The target is a bacterial DUF86 domain-containing protein. Its site is a largely helical surface where a nonpolar patch is bordered by charged side chains, most of them acidic.

Target sequence: MRNDRLFLADIVDSIEAIERFTTGIDETCFVADELIQSAVLQKLSVIGEAAGRLTDETRTHAADVPWKEIIGFRNIAVHAYFSVDWRAVFVTVTDDLPMLKHAVATLLKISPTV

Starting binder, an 82-residue miniprotein: DYEEELESILESWEENEMLAEFAREVRRIYREARRLRGLSRREIRRLVNKAARRLYRRFLKRVRSRRNVRRIRFIYIFLMAR

The predicted pose of the binder on its target:
Amino acid sequence: MRNDRLFLADIVDSIEAIERFTTGIDETCFVADELIQSAVLQKLSVIGEAAGRLTDETRTHAADVPWKEIIGFRNIAVHAYFSVDWRAVFVTVTDDLPMLKHAVATLLKISPTV
Amino acid sequence: DYEEELESILESWEENEMLAEFAREVRRIYREARRLRGLSRREIRRLVNKAARRLYRRFLKRVRSRRNVRRIRFIYIFLMAR
Repeated sequence: MRNDRLFLADIVDSIEAIERFTTGIDETCFVADELIQSAVLQKLSVIGEAAGRLTDETRTHAADVPWKEIIGFRNIAVHAYFSVDWRAVFVTVTDDLPMLKHAVATLLKISPTV
Repeated sequence: DYEEELESILESWEENEMLAEFAREVRRIYREARRLRGLSRREIRRLVNKAARRLYRRFLKRVRSRRNVRRIRFIYIFLMAR
């Protein structure tokens, strides 16, 4: 069984990958780029899976984070890019993921090193 | 599974009257989708996504807290990403 610190690191690594994929990319470019879109969805799915593996105790330390909704991202299908509202995804990348990254960084500071 | 995860999320929304209204609308979208006949899965998905987009845009104008704006946006992505 992996500990919560490893799952928190998976979340940060995935957010940082999304940040690299979208550096210098505005909304118009993002909406037109299927390769970046697919990569971002895949990382959102990884984030959802890692969030679901966290203990309830860990998630409770960041109660302002909408964990249940984030965990839902693990259900993102590989073929979803056909139907997704990419402007909403771009807002998640620019406005929501920074909140999650900050919350996870705080959790990492208070979690025991393994 | 997707349906179980969706219901778990929507049940957690019942504590807030506006989010509970949103949850009822999401359940209505899926109930109406189940009644559709003669359409492919792709066609039904397109109709569900169109309804979800209208619901999302309507509720974004009404929700005040950043946390609840994020919850609405995340469920919207969840609904479309199937």

The binder's helix 4 lies across target Ile70, Phe73 and Val89 and the acids around them, while helix 1 runs beside target Lys68 to Asn75. Residues belong to the binder unless marked as the target's. All structures, and all verdicts on whether binding gains, loses or holds, are computed rather than measured. Each mutant is built on the current lead, initially the starting design.

## Positions 53 and 81

What does R53Y+A81W do, given that Arg53 in helix 3 pairs with target Asp85 and Ala81 in helix 4 meets target Ile76 and Ala77? It is predicted to be harmful. Trp81 reaches target Leu41, Phe73 and Ile76 but loses the backbone hydrogen bond to target Ala77, and Tyr53 only grazes the aspartate. Added bulk apparently fails to repay the lost polar bonds.

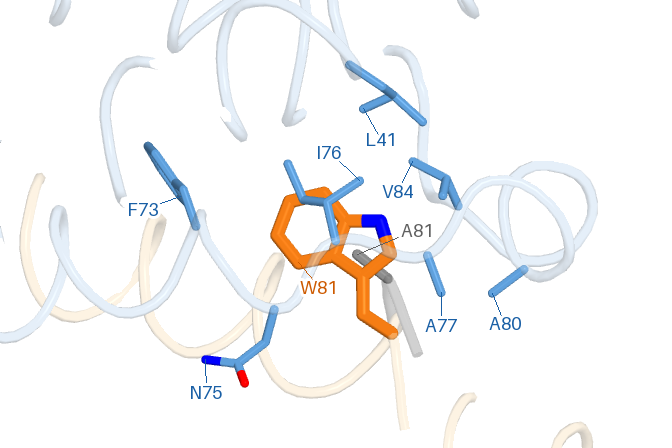
A81W near target Leu41, Phe73 and Ile76, with the old side chain gray, the new one orange and target residues blue. Throughout, dashed lines are the polar contacts of just the one model drawn; the discussion ignores those that don't recur across predictions.

## Positions 67 and 74

In helix 4, Arg67 bonds to the backbone of target Asp64, and Phe74 nestles among target Pro66, Glu69, Ile70, Phe73 and Asp96. How does R67Y+F74D fare? By the model it is far less likely to bind, and no reliable pose emerges. An aspartate in a nonpolar pocket flanked by acids is a plausible cause, though Tyr67 may contribute.

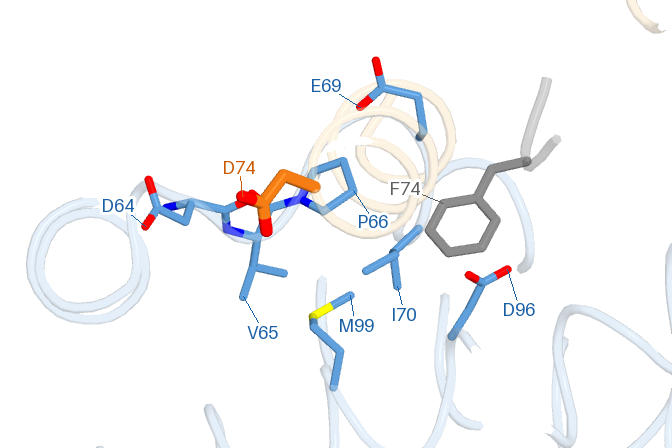
F74D laid onto the earlier pose, near target Pro66, Glu69, Ile70 and Asp96.

## Positions 5 and 9

What follows from E5D+I9E in helix 1, where Glu5 bonds with target Arg74 and Asn75 and Ile9 rests on target Lys68 and Glu69? The pair is predicted to be strongly deleterious, and the binder cannot be placed with confidence. Glu9 may be repelled by target Glu69, while Asp5 may fall short of its partners.

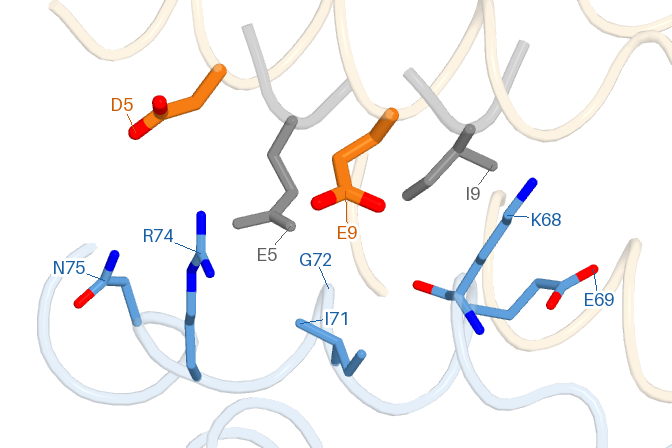
E5D+I9E beside target Lys68, Glu69, Arg74 and Asn75.

## Positions 5 and 17

Glu5 forms a salt bridge with target Arg74, whereas Glu17 in helix 2 has no lasting contact. What comes of E5M+E17R? The predicted effect is neutral, and the current lead stays. Met5 lies against target Ile71 and Gly72, and Arg17 finds no steady partner, so nonpolar contact may offset the missing bridge.

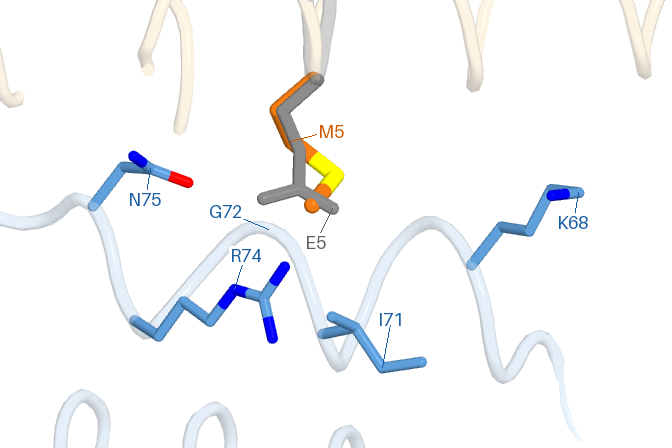
E5M near target Ile71, Gly72 and Arg74.

## Positions 5 and 71

What if E5W+R71H replaces both that glutamate and helix 4's Arg71, which leans on target Pro66 and pairs with target Glu69? The modelled interface deteriorates. Trp5 turns to target Lys68, Glu69 and Gly72, and His71 keeps the packing but offers a hydrogen bond in place of the salt bridge. Lost charge pairing may be the cost.

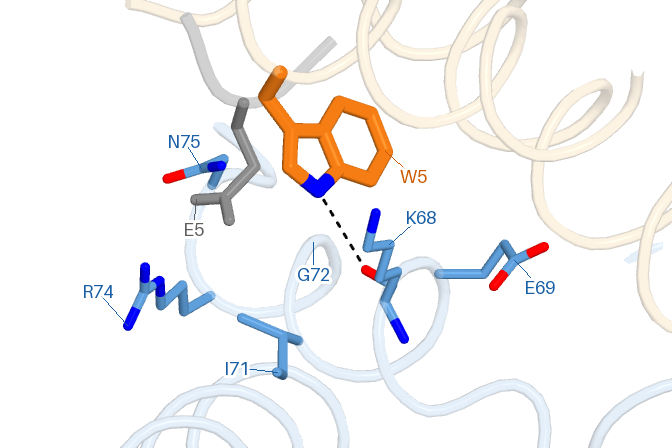
E5W near target Lys68, Glu69 and Gly72.

## Positions 71 and 74

Arg71 and Phe74 both cover target Pro66 and Glu69. What happens when R71A+F74L shrinks them? The model finds this mutant much less likely to bind. Ala71 still touches target Glu69 but has no charge to pair with it, and Leu74 holds target Pro66, Glu69 and Phe73 while missing target Ile70 and Asp96. Either loss could matter.

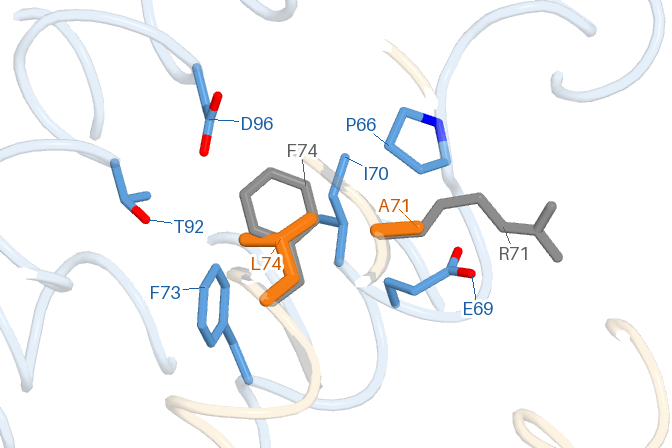
R71A+F74L facing target Pro66, Glu69, Ile70 and Phe73.

## Positions 13 and 45

How does W13R+R45D turn out, when Trp13 in helix 1 hydrogen-bonds to target Glu69 and Arg45 in helix 3 just brushes target Ser83? It is predicted to be deleterious. Asp45 meets target Phe82, but Arg13 has no stable partner, and Glu5, Ser8 and Ile9 all lose contacts. This suggests that an aromatic residue at 13 helps seat helix 1.

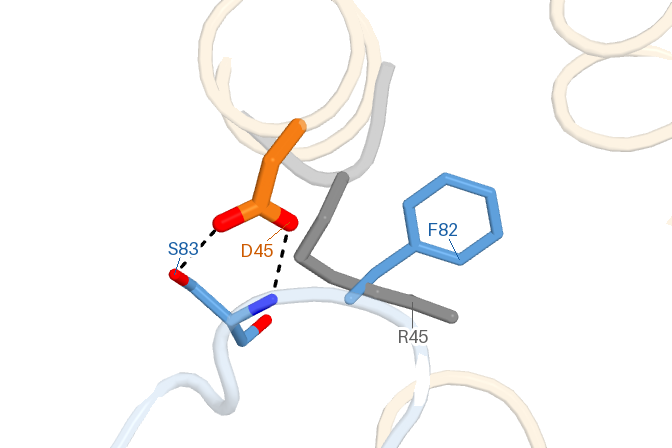
R45D near target Phe82 and Ser83, with the old binder laid onto the new pose.

## Positions 71 and 80

Arg71 pairs with target Glu69, and Met80, late in helix 4, lies along target Ser83, Val84 and Asp85. What is the effect of R71N+M80S? It is predicted to be very harmful, leaving no trustworthy pose. These short polar residues probably supply neither the charge nor the packing of the originals.

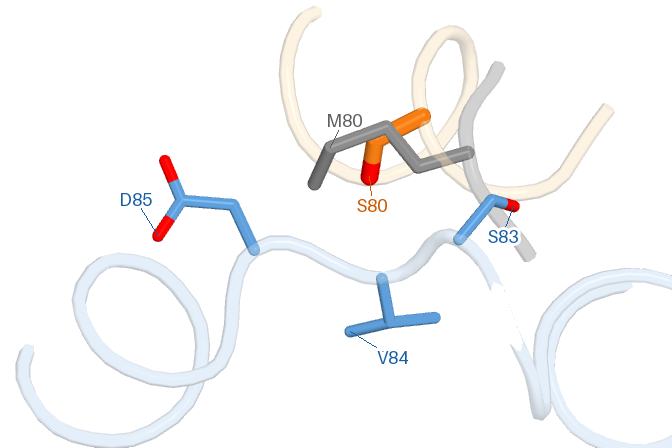
M80S beside target Ser83, Val84 and Asp85.

## Positions 53 and 71

What about R53K+R71M, which replaces the arginines paired with target Asp85 and Glu69? Binding becomes less likely, by the model. Lys53 hardly reaches the aspartate despite its charge, and Met71 covers target Pro66 and Glu69 without a salt bridge. Packing gained elsewhere seems insufficient to replace the ion pairs.

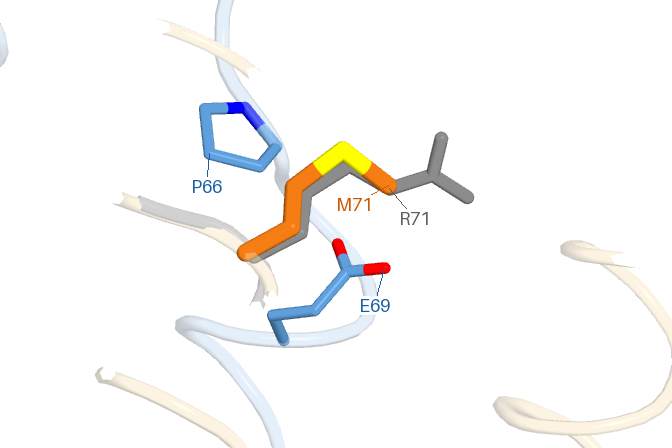
R71M beside target Pro66 and Glu69.

## Positions 74 and 75

Phe74 spans the pocket from target Pro66 to Asp96, while Ile75 makes no consistent contact. Where does F74I+I75L take the design? The modelled interface improves, and this mutant becomes the current lead. Ile74 sits on target Glu69, Ile70 and Phe73, and Leu75 remains unengaged. Arg67 gains a bond to the backbone of target Ala63, and Arg73 a salt bridge to target Asp95. Isoleucine keeps the contact with target Ile70 that Leu74 lacked and may let the helix settle better, though neither substitution is tested alone.

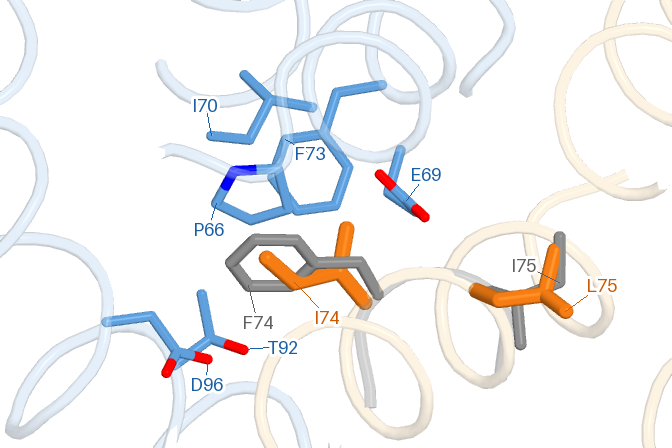
F74I+I75L near target Glu69, Ile70 and Phe73.

## Positions 8 and 73

How does S8Q+R73Y compare, given that Ser8 in helix 1 hydrogen-bonds to target Lys68 and Arg73 in helix 4 bridges target Asp95 and Asp96? The prediction is that it is severely deleterious, with no dependable placement of the binder. Tyrosine cannot balance those acids, and the longer glutamine may also fit poorly.

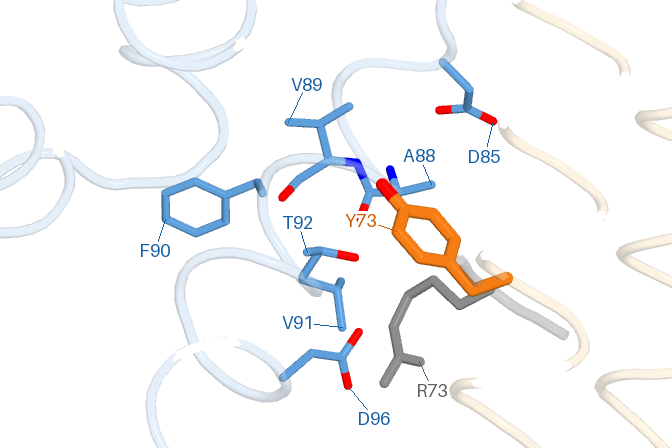
R73Y laid onto the earlier pose, near target Ala88, Val91 and Asp96.

## Positions 2 and 78

Tyr2, early in helix 1, skims target Asn75, and Phe78 in helix 4 rests on target Gly72 and Asn75. What does Y2F+F78I bring? It is predicted to be beneficial, and both substitutions are carried forward. Phe2 now lies against target Asn75, while Ile78 contacts target Gly72 and Phe73. Glu5 and Ile77 give up their respective contacts with those last residues, so the gain may reflect a better sharing of the same surface.

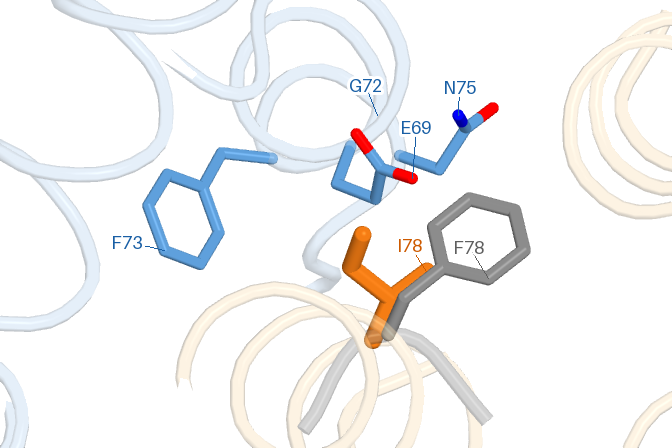
F78I near target Gly72, Phe73 and Asn75.

## Positions 13 and 82

What results from W13Y+R82Q, where Trp13 bonds to target Glu69 and the terminal Arg82 only grazes target Asn75, Ala77 and Ala80? This mutant is more likely to bind, by the model, and takes over as the current lead. Tyr13 keeps the hydrogen bond and also presses against the glutamate. Gln82 bonds to the backbone of target Asn75 and, through its own backbone, to target His79. A snugger helix 1 and a secured chain end may both contribute.

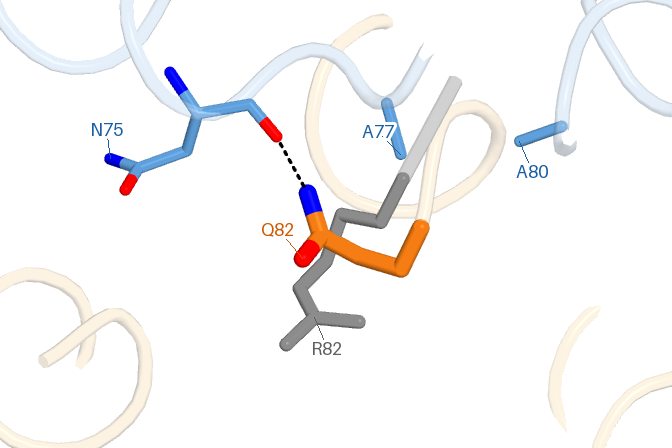
R82Q near target Asn75, Ala77 and Ala80.

## Positions 5 and 67

Glu5 bonds with target Arg74 and Asn75, and Arg67 with the backbone of target Ala63 and Asp64. How does the design respond to E5M+R67A? The change is predicted to be harmless but brings no gain, so it is not kept. Met5 settles on target Gly72 and Asn75, while Ala67 and Phe2 lose their contacts. The polar bonds removed here appear dispensable.

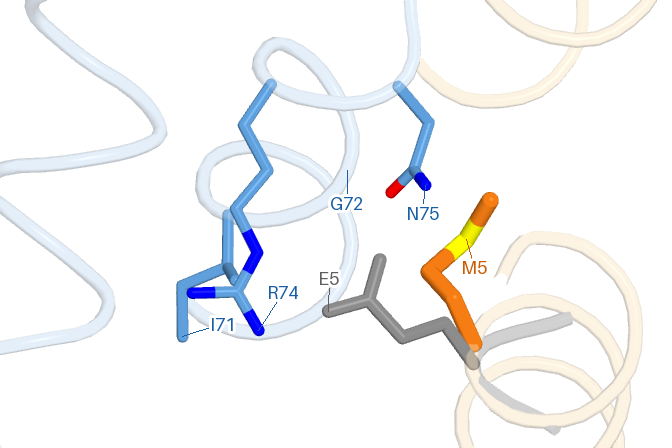
E5M near target Gly72, Arg74 and Asn75.

## Positions 71 and 80 again

What does R71N+M80H do, with Arg71 on target Pro66 and Glu69 and Met80 now against target Ser83? The modelled interface deteriorates. Asn71 hydrogen-bonds to the glutamate but misses the proline, and His80 bonds to the serine's backbone and touches target Asp85. These contacts probably cannot make up for the lost salt bridges of Arg71 and Arg66, or the lost backbone bond of Ala81.

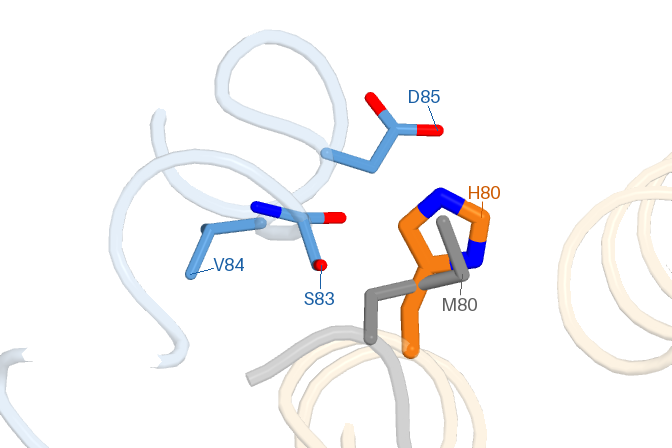
M80H beside target Ser83, Val84 and Asp85.

## Positions 5 and 73

Glu5 pairs with target Arg74, and Arg73 with target Asp95 and Asp96. What if E5W+R73Y makes both aromatic? Binding is far less likely, by the model. Trp5 bonds to the backbone of target Lys68 and Tyr73 to that of target Ala88, but the salt bridges vanish and Ile74 leaves target Ile70. Since mutants with Met5 tolerate losing that charge, Tyr73 is the likelier cause, though tryptophan's bulk may add to it.

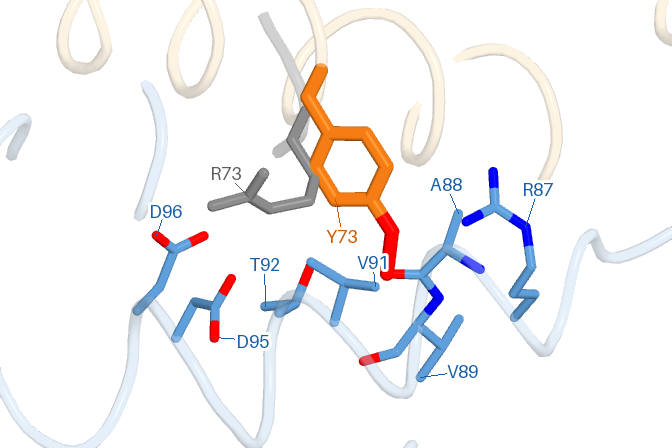
R73Y near target Ala88, Val91, Asp95 and Asp96.

## Positions 73 and 78

How does R73K+I78M fare, given Arg73's bridges to target Asp95 and Asp96 and Ile78's seat on target Gly72 and Phe73? It is predicted to be harmful. Lys73 retains target Val91 and Asp96 but loses target Asp95, and Met78 touches only the glycine. Arginine's broad charged group and isoleucine's branching may each fit in ways their relatives cannot.

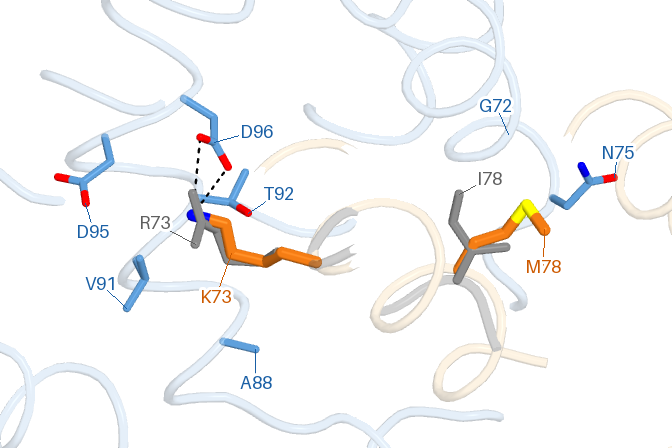
R73K+I78M near target Gly72, Val91, Asp95 and Asp96.

## Positions 70 and 75

In helix 4, Arg70 pairs with target Asp95 and Asp96 and lies on target Met99, while Leu75 brushes target Glu69. What comes of R70L+L75N? The modelled interface deteriorates sharply. Leu70 meets target Pro66 and Asp96, and Asn75 hydrogen-bonds to target Glu69, but Phe2 and Glu5 lose their contacts. Removing a positive charge from the acidic patch is the likeliest explanation, although it is not isolated.

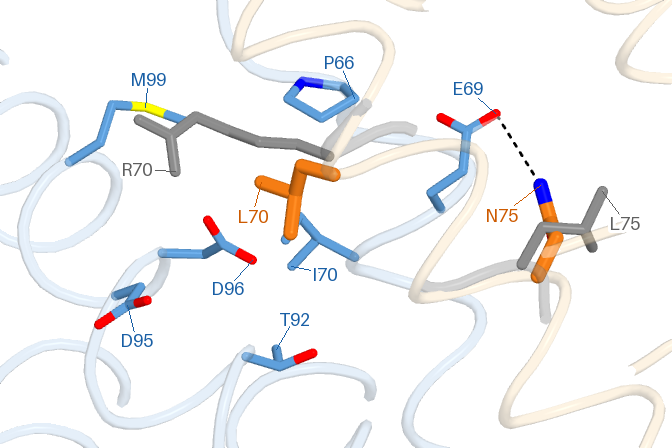
R70L+L75N near target Pro66, Glu69, Asp95, Asp96 and Met99.

## The resulting design

Which design comes out best? It carries F74I+I75L, Y2F+F78I and W13Y+R82Q. By the model it is far more likely to bind than the start, and its interface is predicted with confidence.

Final sequence: DFEEELESILESYEENEMLAEFAREVRRIYREARRLRGLSRREIRRLVNKAARRLYRRFLKRVRSRRNVRRIRILYIILMAQ

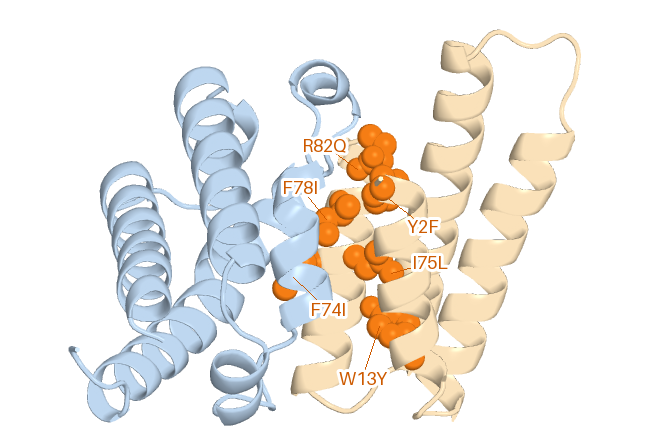
The final complex, with the target pale blue, the binder pale orange and side chains that differ from the start as orange spheres.

## What does this target want from a binder?

The predictions favor a helix with a compact nonpolar face bordered by arginines. Ile74, Ile77 and Ile78 cover target Ile70, Phe73, Ala88 and Val89. Arg70 and Arg73 pair with target Asp95 and Asp96, and Arg71 with target Glu69. Near the chain end, the favored arrangement has Tyr76 on target Asp85, Met80 on target Ser83, a small Ala81 and a hydrogen-bonding Gln82. Helix 1 adds nonpolar Ile9 and aromatic Tyr13 beside target Glu69, while Glu5 and Arg67 look replaceable, at least by methionine and alanine.

The predictions disfavor replacing the arginines at 70, 71 or 73, placing acids at 9 or 74, and putting tryptophan at 5 or 81. Because substitutions always come in pairs here, each preference at a single position remains an inference.